The binder, an antibody Fv, covered a patch of strand, loop and helix on a DUF3221 domain-containing protein from Paenibacillus, where charged and hydrophobic side chains lay close together. All structures and binding outcomes here were predicted, not measured.

Target: MGRVYKILDIHVLVIKDLATDDLEEDTNKLIQSNKYSEVYWISGVNLSEINIGDEIDITYDSLETSYPGILTAKKYTKLVDE

Starting Fv: VH: EVQLVESGGGLVQPGGSLRLSCAASGFTIDEYNMSWVRQAPGKGLEWVANIFAGSDNKYYLDSLKGRFTISRDNAKNSLYLQMNSLRAEDTAVYYCARGYEIGKSDGVPWGQGTLVTVSS VL: DIQMTQSPSSLSASVGDRVTITCRASQGVSNYVAWYQQKPGKAPKLLLYAASKLQSGVPSRFSGSGSGTDFTLTISSLQPEDFATYYCQQQKDGKYTFGQGTKVEIK

Predicted structure:
Amino acid sequence: MGRVYKILDIHVLVIKDLATDDLEEDTNKLIQSNKYSEVYWISGVNLSEINIGDEIDITYDSLETSYPGILTAKKYTKLVDE
Amino acid sequence: EVQLVESGGGLVQPGGSLRLSCAASGFTIDEYNMSWVRQAPGKGLEWVANIFAGSDNKYYLDSLKGRFTISRDNAKNSLYLQMNSLRAEDTAVYYCARGYEIGKSDGVPWGQGTLVTVSS
Amino acid sequence: DIQMTQSPSSLSASVGDRVTITCRASQGVSNYVAWYQQKPGKAPKLLLYAASKLQSGVPSRFSGSGSGTDFTLTISSLQPEDFATYYCQQQKDGKYTFGQGTKVEIK
């Protein structure tokens, strides 16, 4: 599960447990800080269904173990606030 | 100001090689997807290659795979296209282009293009 | 590679006309389609992304629709500055293939 941080063309950068204050932070600064251990580039997400700041839960077949990680979504669910 | 400036075009004989450069300013090149796109005289746009943000993932037009190589140098903030085994049909203006970021209002920059002519 | 086929290849229109350009993908591309405008001697300009989202600074007379394989760019009331060549581009497979272009000319 992670929060949508950035969308470039068709790729979505998702960060687990992303603090709201960090949504506006520069990408390289945030990644190089090592503040977040689970950061992923996601493909296969419908761009009309998601927005920056959304929480999504992702199912995938494979993960490249780089940092950021790289995965293709098999399924995803947009989580709503309670 | 966000800018892209291509260079390295020129006249080359068939079978020759050429390296195109694209210098970026106003943004950090490895934070965006980058593309090479070409346009033969009087013809439409033809996508050549991509390199994706934060990774070394590269994609090529199938007919060019093995002859053309996209790369970037983050220290010089520059994108490159190495073109080998050039043919007459590779004659075109070559553009570099930055991908778009949703939520940004600063447009999607393209360079002015650099002409490559492959002729005996 | 995914092929993008534009129709028509060219058209003639008058200022104020409604113009429609279509693009068909050889396989499903979801909504991963962009539209570009190019004037002679200039680099292309992004008009729309994600099939229907208007790029900042693009006039609201431009609109897009479609999902899957069939996509449409519409200019609701053609202006003098809109005479140009238009391209669709798919982005689904990371290979950003263009259509062959549609030239919009003054009638």
């Amino acid at each position: 599960m992670g929060r949508v941080y950035k969308i470039l063309d068709i790729h979505v950068l998702v960060i687990k447990d992303l603090a709201t204050d960090d949504l506006e932070e520069d990408t390289n600064k945030l990644i190089q800080s090592n503040k977040y251990s689970e950061v992923y580039w996601i493909s296969g997400v419908n761009l009309s269904e998601i927005n920056i700041g959304d929480e999504i839960d992702i199912t995938y077949d494979s993960l490249e173990t780089s940092y950021p990680g790289i995965l293709t979504a098999k399924k995803y669910t947009k989580l709503v606030d309670e | 100001e966000v800018q892209l400036v291509e260079s390295g075009g020129g006249l080359v004989q068939p079978g020759g090689s050429l390296r195109l450069s694209c210098a970026a300013s106003g943004f950090t090149i490895d934070e965006y997807n980058m593309s090479w796109v070409r346009q033969a005289p009087g013809k439409g746009l033809e996508w050549v290659a991509n390199i994706f943000a934060g990774s070394d993932n590269k994609y090529y037009l199938d007919s060019l795979k093995g002859r053309f190589t996209i790369s970037r140098d983050n220290a010089k903030n520059s994108l490159y296209l190495q073109m080998n085994s050039l043919r007459a049909e590779d004659t075109a203006v070559y553009y570099c282009a930055r991908g778009y970021e949703i939520g940004k209002s600063d447009g999607v920059p393209w360079g002015q293009g650099t002409l490559v002519t492959v002729s005996s | 590679d995914i092929q993008m086929t534009q129709s028509p290849s060219s058209l003639s229109a008058s200022v104020g006309d409604r113009v429609t350009i279509t693009c068909r993908a050889s396989q499903g591309v979801s909504n991963y389609v962009a539209w570009y405008q190019q004037k002679p001697g200039k680099a292309p300009k992004l008009l729309l992304y994600a099939a229907s989202k208007l790029q900042s600074g693009v006039p609201s007379r431009f609109s897009g629709s479609g999902s899957g394989t069939d996509f449409t760019l519409t200019i609701s009331s053609l202006q003098p500055e809109d005479f140009a060549t238009y391209y669709c581009q798919q982005q689904k497979d990371g290979k950003y293939t263009f259509g062959q272009g549609t030239k919009v000319e003054i009638k």

Numbering runs sequentially along each chain. H: and L: mark the binder's heavy and light chains, and unprefixed residues belong to the target. Each variant was built on and compared with the reference, the best design up to that point.

The first variant combined H:D30N in CDR-H1 with L:Y96F in CDR-L3. H:D30 had hydrogen-bonded to N28, and L:Y96 to D9. The pair was a poorer predicted binder and could not be placed reliably on the target. Phenylalanine lacks a hydroxyl to offer D9, a plausible cost, although neither mutation was tested alone.

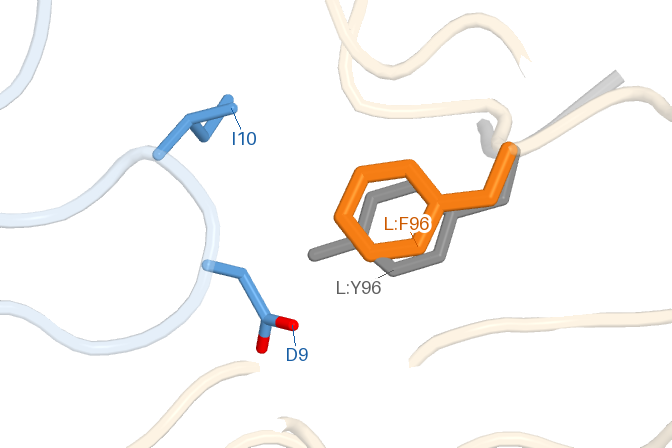
L:Y96F is shown beside D9 and I10, with the old side chain gray, the new one orange and target residues blue. In every panel, a dashed line is a polar contact in that particular model; the description keeps to bonds found in a majority of the models.

H:N33F replaced a CDR-H1 asparagine that hydrogen-bonded to D9. Predicted binding was about the same. The ring lay against L8, H11 and W41, while H:E31 lost N28, so new packing may have merely offset lost polar contacts.

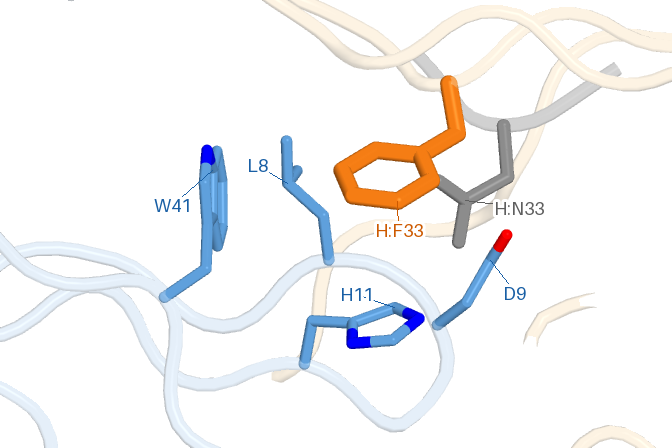
H:N33F is shown with L8, D9, H11 and W41.

L:S30L changed a CDR-L1 serine with no lasting target contact. It scored level with the reference. The leucine only grazed G44, probably burying too little surface to matter.

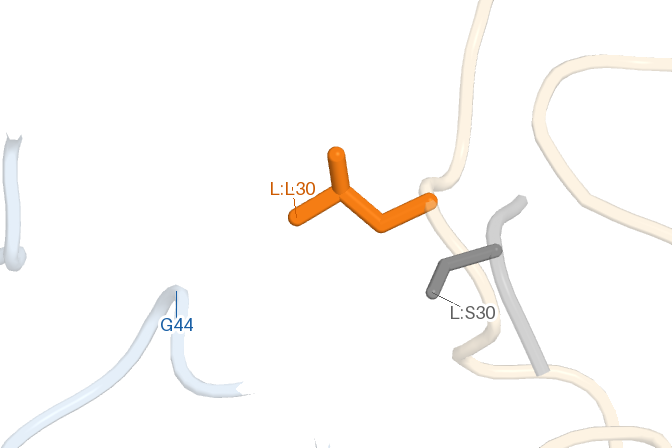
L:S30L is shown with G44.

L:G94N added a side chain in CDR-L3, where glycine had no steady partner. This variant outperformed the reference in silico and replaced it. The asparagine hydrogen-bonded to H11, apparently adding a polar contact without sacrificing another.

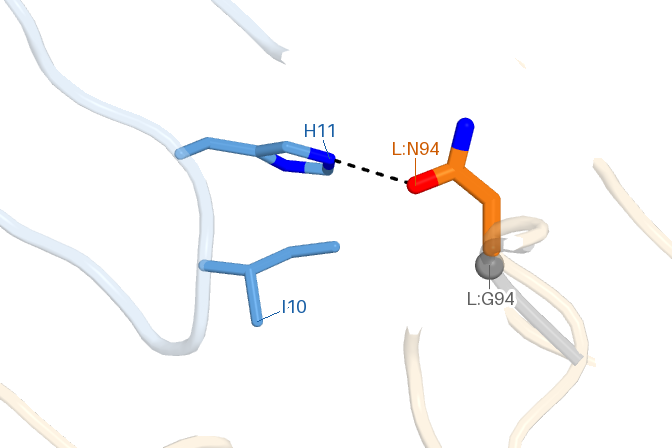
L:G94N is shown with I10 and H11.

H:G54Y put a tyrosine at a CDR-H2 glycine that made no consistent contact. The result was a large predicted loss, with no dependable model of the complex. The ring may not have fitted this version of the interface, but no contacts were available to confirm that.

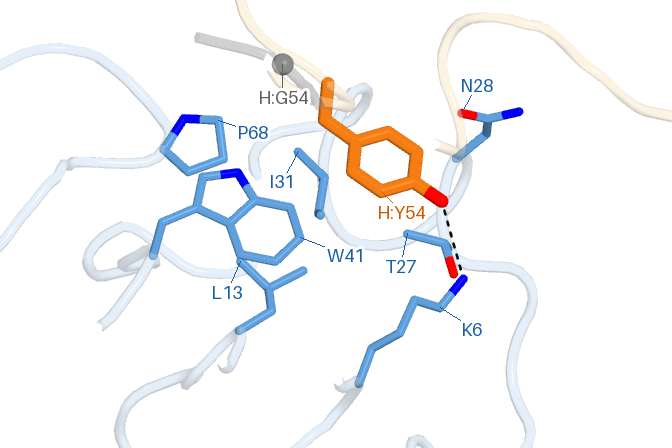
H:G54Y is shown among K6, L13, T27, N28, I31, W41 and P68.

H:G99Y and H:Y100F altered CDR-H3 together. H:G99 had brushed D9, while H:Y100 rested against it and bonded to it through the main chain. The variant scored far below the reference, and its binding mode was uncertain. Phenylalanine could in principle keep those backbone bonds, so crowding at H:99 was one possible cause.

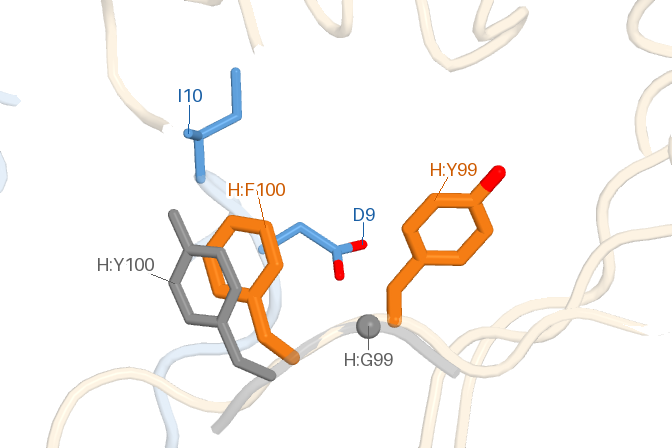
H:G99Y and H:Y100F are shown with D9 and I10.

H:S55G in CDR-H2 was paired with H:Y100L. The serine had lightly touched I70, and the tyrosine held D9. Together they were predicted to weaken binding. No trustworthy complex emerged, leaving open whether the lost ring or a looser CDR-H2 was responsible.

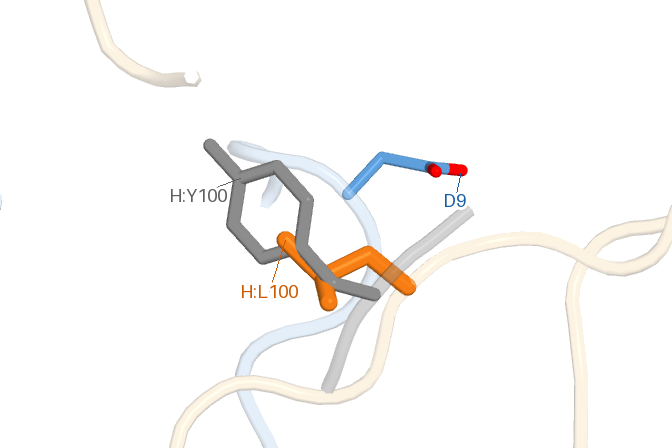
H:Y100L is shown with D9.

L:N31D changed a CDR-L1 asparagine that skimmed N46, L47 and S48. It was a better predicted binder and became the reference. The aspartate hydrogen-bonded to the backbone of L47 and S48. These residues begin a helix, where exposed amide groups suit a carboxylate, which likely explained the gain.

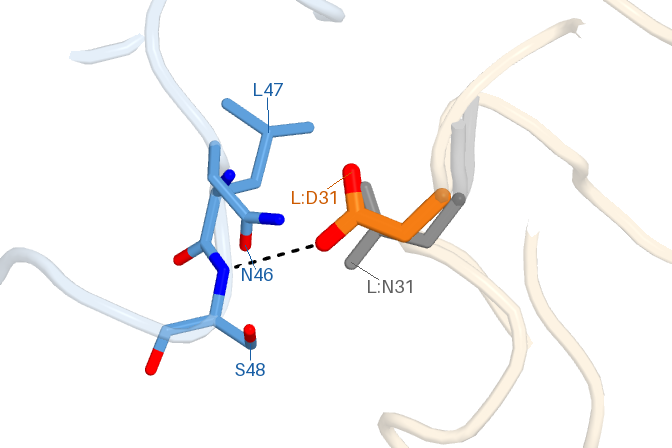
L:N31D is shown with N46, L47 and S48.

L:Y32T shortened the neighboring tyrosine, which lay against I10 and L47 and hydrogen-bonded to the V45 backbone. The variant underperformed in silico. Threonine kept only I10, perhaps being too short to bond to V45, and H:E31 lost its bond to the N28 backbone.

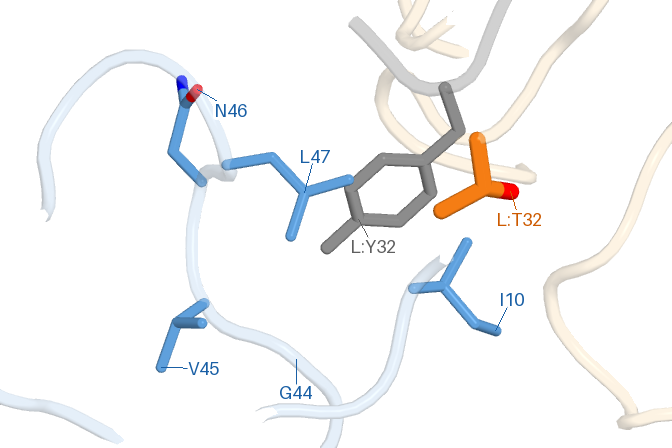
L:Y32T is shown with I10, G44, V45, N46 and L47.

H:S55I and L:S30L replaced serines, the first without a steady contact and the second just reaching N46. The pair gave a predicted gain and was carried forward. H:I55 met I70, L:L30 settled against G44, and L:D31 and L:Y32 made further contacts with that loop. Hydrophobic burial probably helped. L:S30L had been neutral alone, which pointed toward H:I55, though the background had since changed.

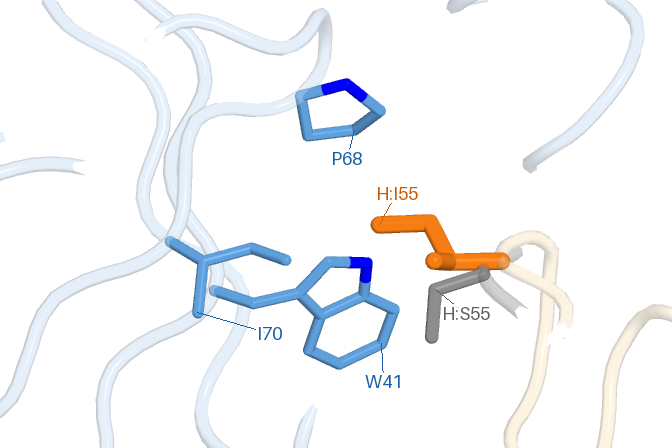
H:S55I is shown with W41, P68 and I70.

H:I102V trimmed a CDR-H3 isoleucine that contacted I7 and L47 and paired backbone to backbone with I7. Predicted binding barely moved. Valine lost L47 but kept both interactions with I7, suggesting that these mattered more.

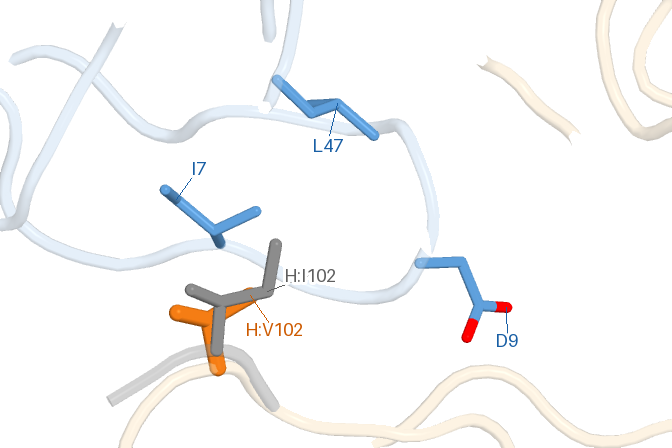
H:I102V is shown with I7, D9 and L47.

H:Y100H and L:Y96R exchanged tyrosines that both packed against D9 and hydrogen-bonded to it. The variant scored below the reference. Histidine kept the backbone bonds but not the packing, and arginine formed a salt bridge with D9, while H:E101 lost its own with K6. The new charge pair apparently did not repay these losses.

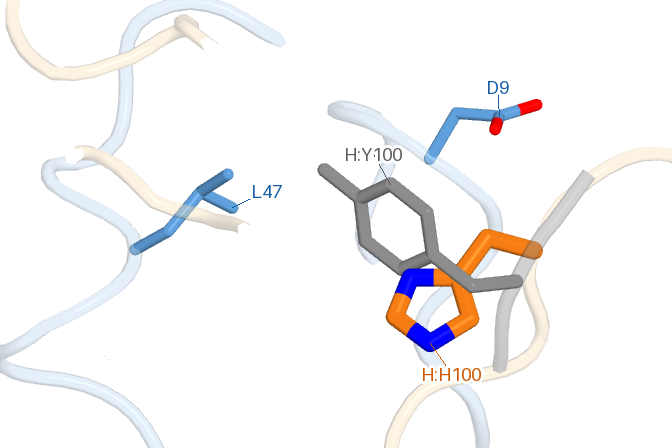
H:Y100H is shown with D9 and L47.

H:G54Y was tried again, now with L:Y32N. The glycine still lacked a steady contact, whereas L:Y32 touched I10, G44, V45 and L47 and bonded to the G44 and V45 backbone. The combination was predicted to strengthen binding and became the reference. H:Y54 spread across K6, L8, T27, N28 and W41, as H:D30 and H:E31 gave up their bonds to N28. L:N32 retained I10 and the V45 bond, which threonine had lost. Since H:G54Y alone had been a large predicted loss, its fit presumably depended on L:N32 or the mutations adopted in between.

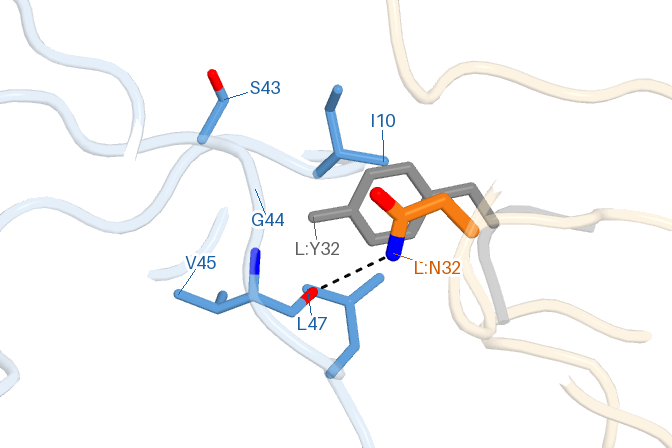
L:Y32N is shown with I10, S43, G44, V45 and L47.

H:N33F and H:I102V were then combined. H:N33 now hydrogen-bonded to both D9 and H11, and H:I102 still held I7 and L47. There was no clear predicted change. Phenylalanine again met L8, H11 and W41, and valine kept I7, consistent with the even trades seen separately.

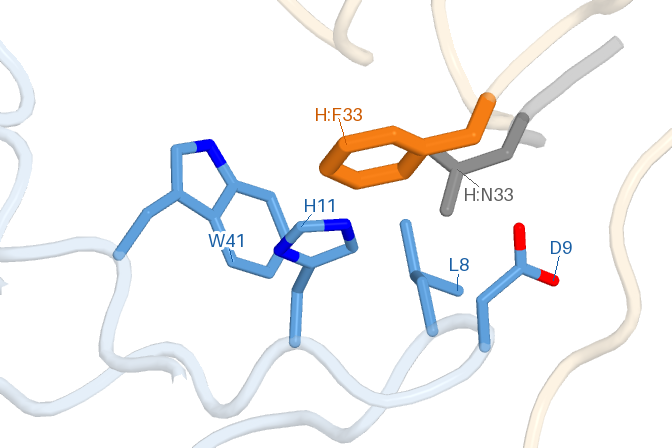
H:N33F is shown with L8, D9, H11 and W41.

H:Y54F removed the hydroxyl from the ring spanning K6, L8, T27, N28 and W41, while L:K92H replaced a CDR-L3 lysine resting on G44. The pair performed like the reference in silico. Phenylalanine kept T27, N28 and W41, and histidine only brushed I10 and G44. The ring thus seemed more useful than its hydroxyl.

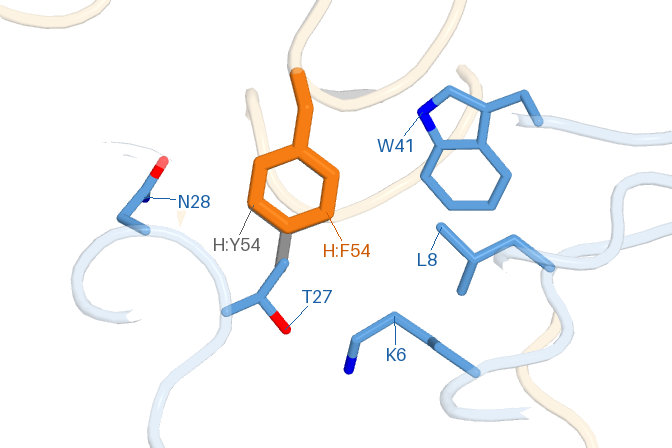
H:Y54F is shown with K6, L8, T27, N28 and W41.

H:D30N was paired with H:N33F. By then H:D30 only grazed N28, while H:N33 bonded to D9 and H11. The variant scored about even with the reference. H:N30 stayed marginal, so its charge probably mattered little here, and H:F33 again traded hydrogen bonds for packing on L8, H11 and W41.

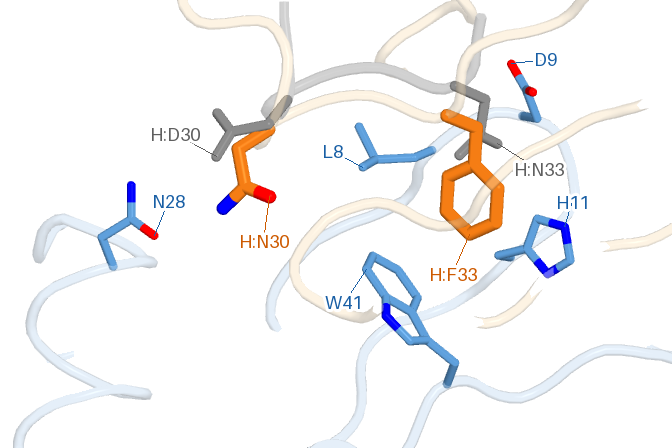
H:D30N and H:N33F are shown with L8, D9, H11, N28 and W41.

The best design carried H:G54Y, H:S55I, L:S30L, L:N31D, L:Y32N and L:G94N. It was a far better predicted binder than the start, with a confidently modelled interface.

Final Fv: VH: EVQLVESGGGLVQPGGSLRLSCAASGFTIDEYNMSWVRQAPGKGLEWVANIFAYIDNKYYLDSLKGRFTISRDNAKNSLYLQMNSLRAEDTAVYYCARGYEIGKSDGVPWGQGTLVTVSS VL: DIQMTQSPSSLSASVGDRVTITCRASQGVLDNVAWYQQKPGKAPKLLLYAASKLQSGVPSRFSGSGSGTDFTLTISSLQPEDFATYYCQQQKDNKYTFGQGTKVEIK

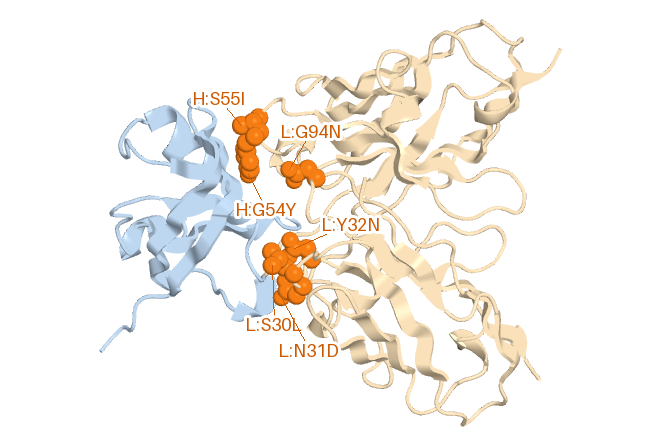
The final complex is shown with the target pale blue, the binder pale orange and mutated side chains as orange spheres.

Overall, the predictions favored a binder centered on D9, held by tyrosines at H:100 and L:96, with H:E101 pairing with K6 and isoleucine or valine at H:102 against I7. The clearest individual gains came from asparagine at L:94 for H11 and aspartate at L:31 for the helix start at L47 and S48. L:32 favored a side chain able to hydrogen-bond to the V45 backbone, either tyrosine or asparagine, while H:33 accepted asparagine or phenylalanine. Isoleucine at H:55 near W41 and I70, leucine at L:30 near G44 and an aromatic ring at H:54 were favored in combination.

The predictions argued against threonine at L:32 and against introducing tyrosine at H:54 without the accompanying mutations. Every variant replacing H:Y100, L:Y96 or H:G99 also scored lower, though each carried a second mutation, so leaving those residues intact was the safer choice.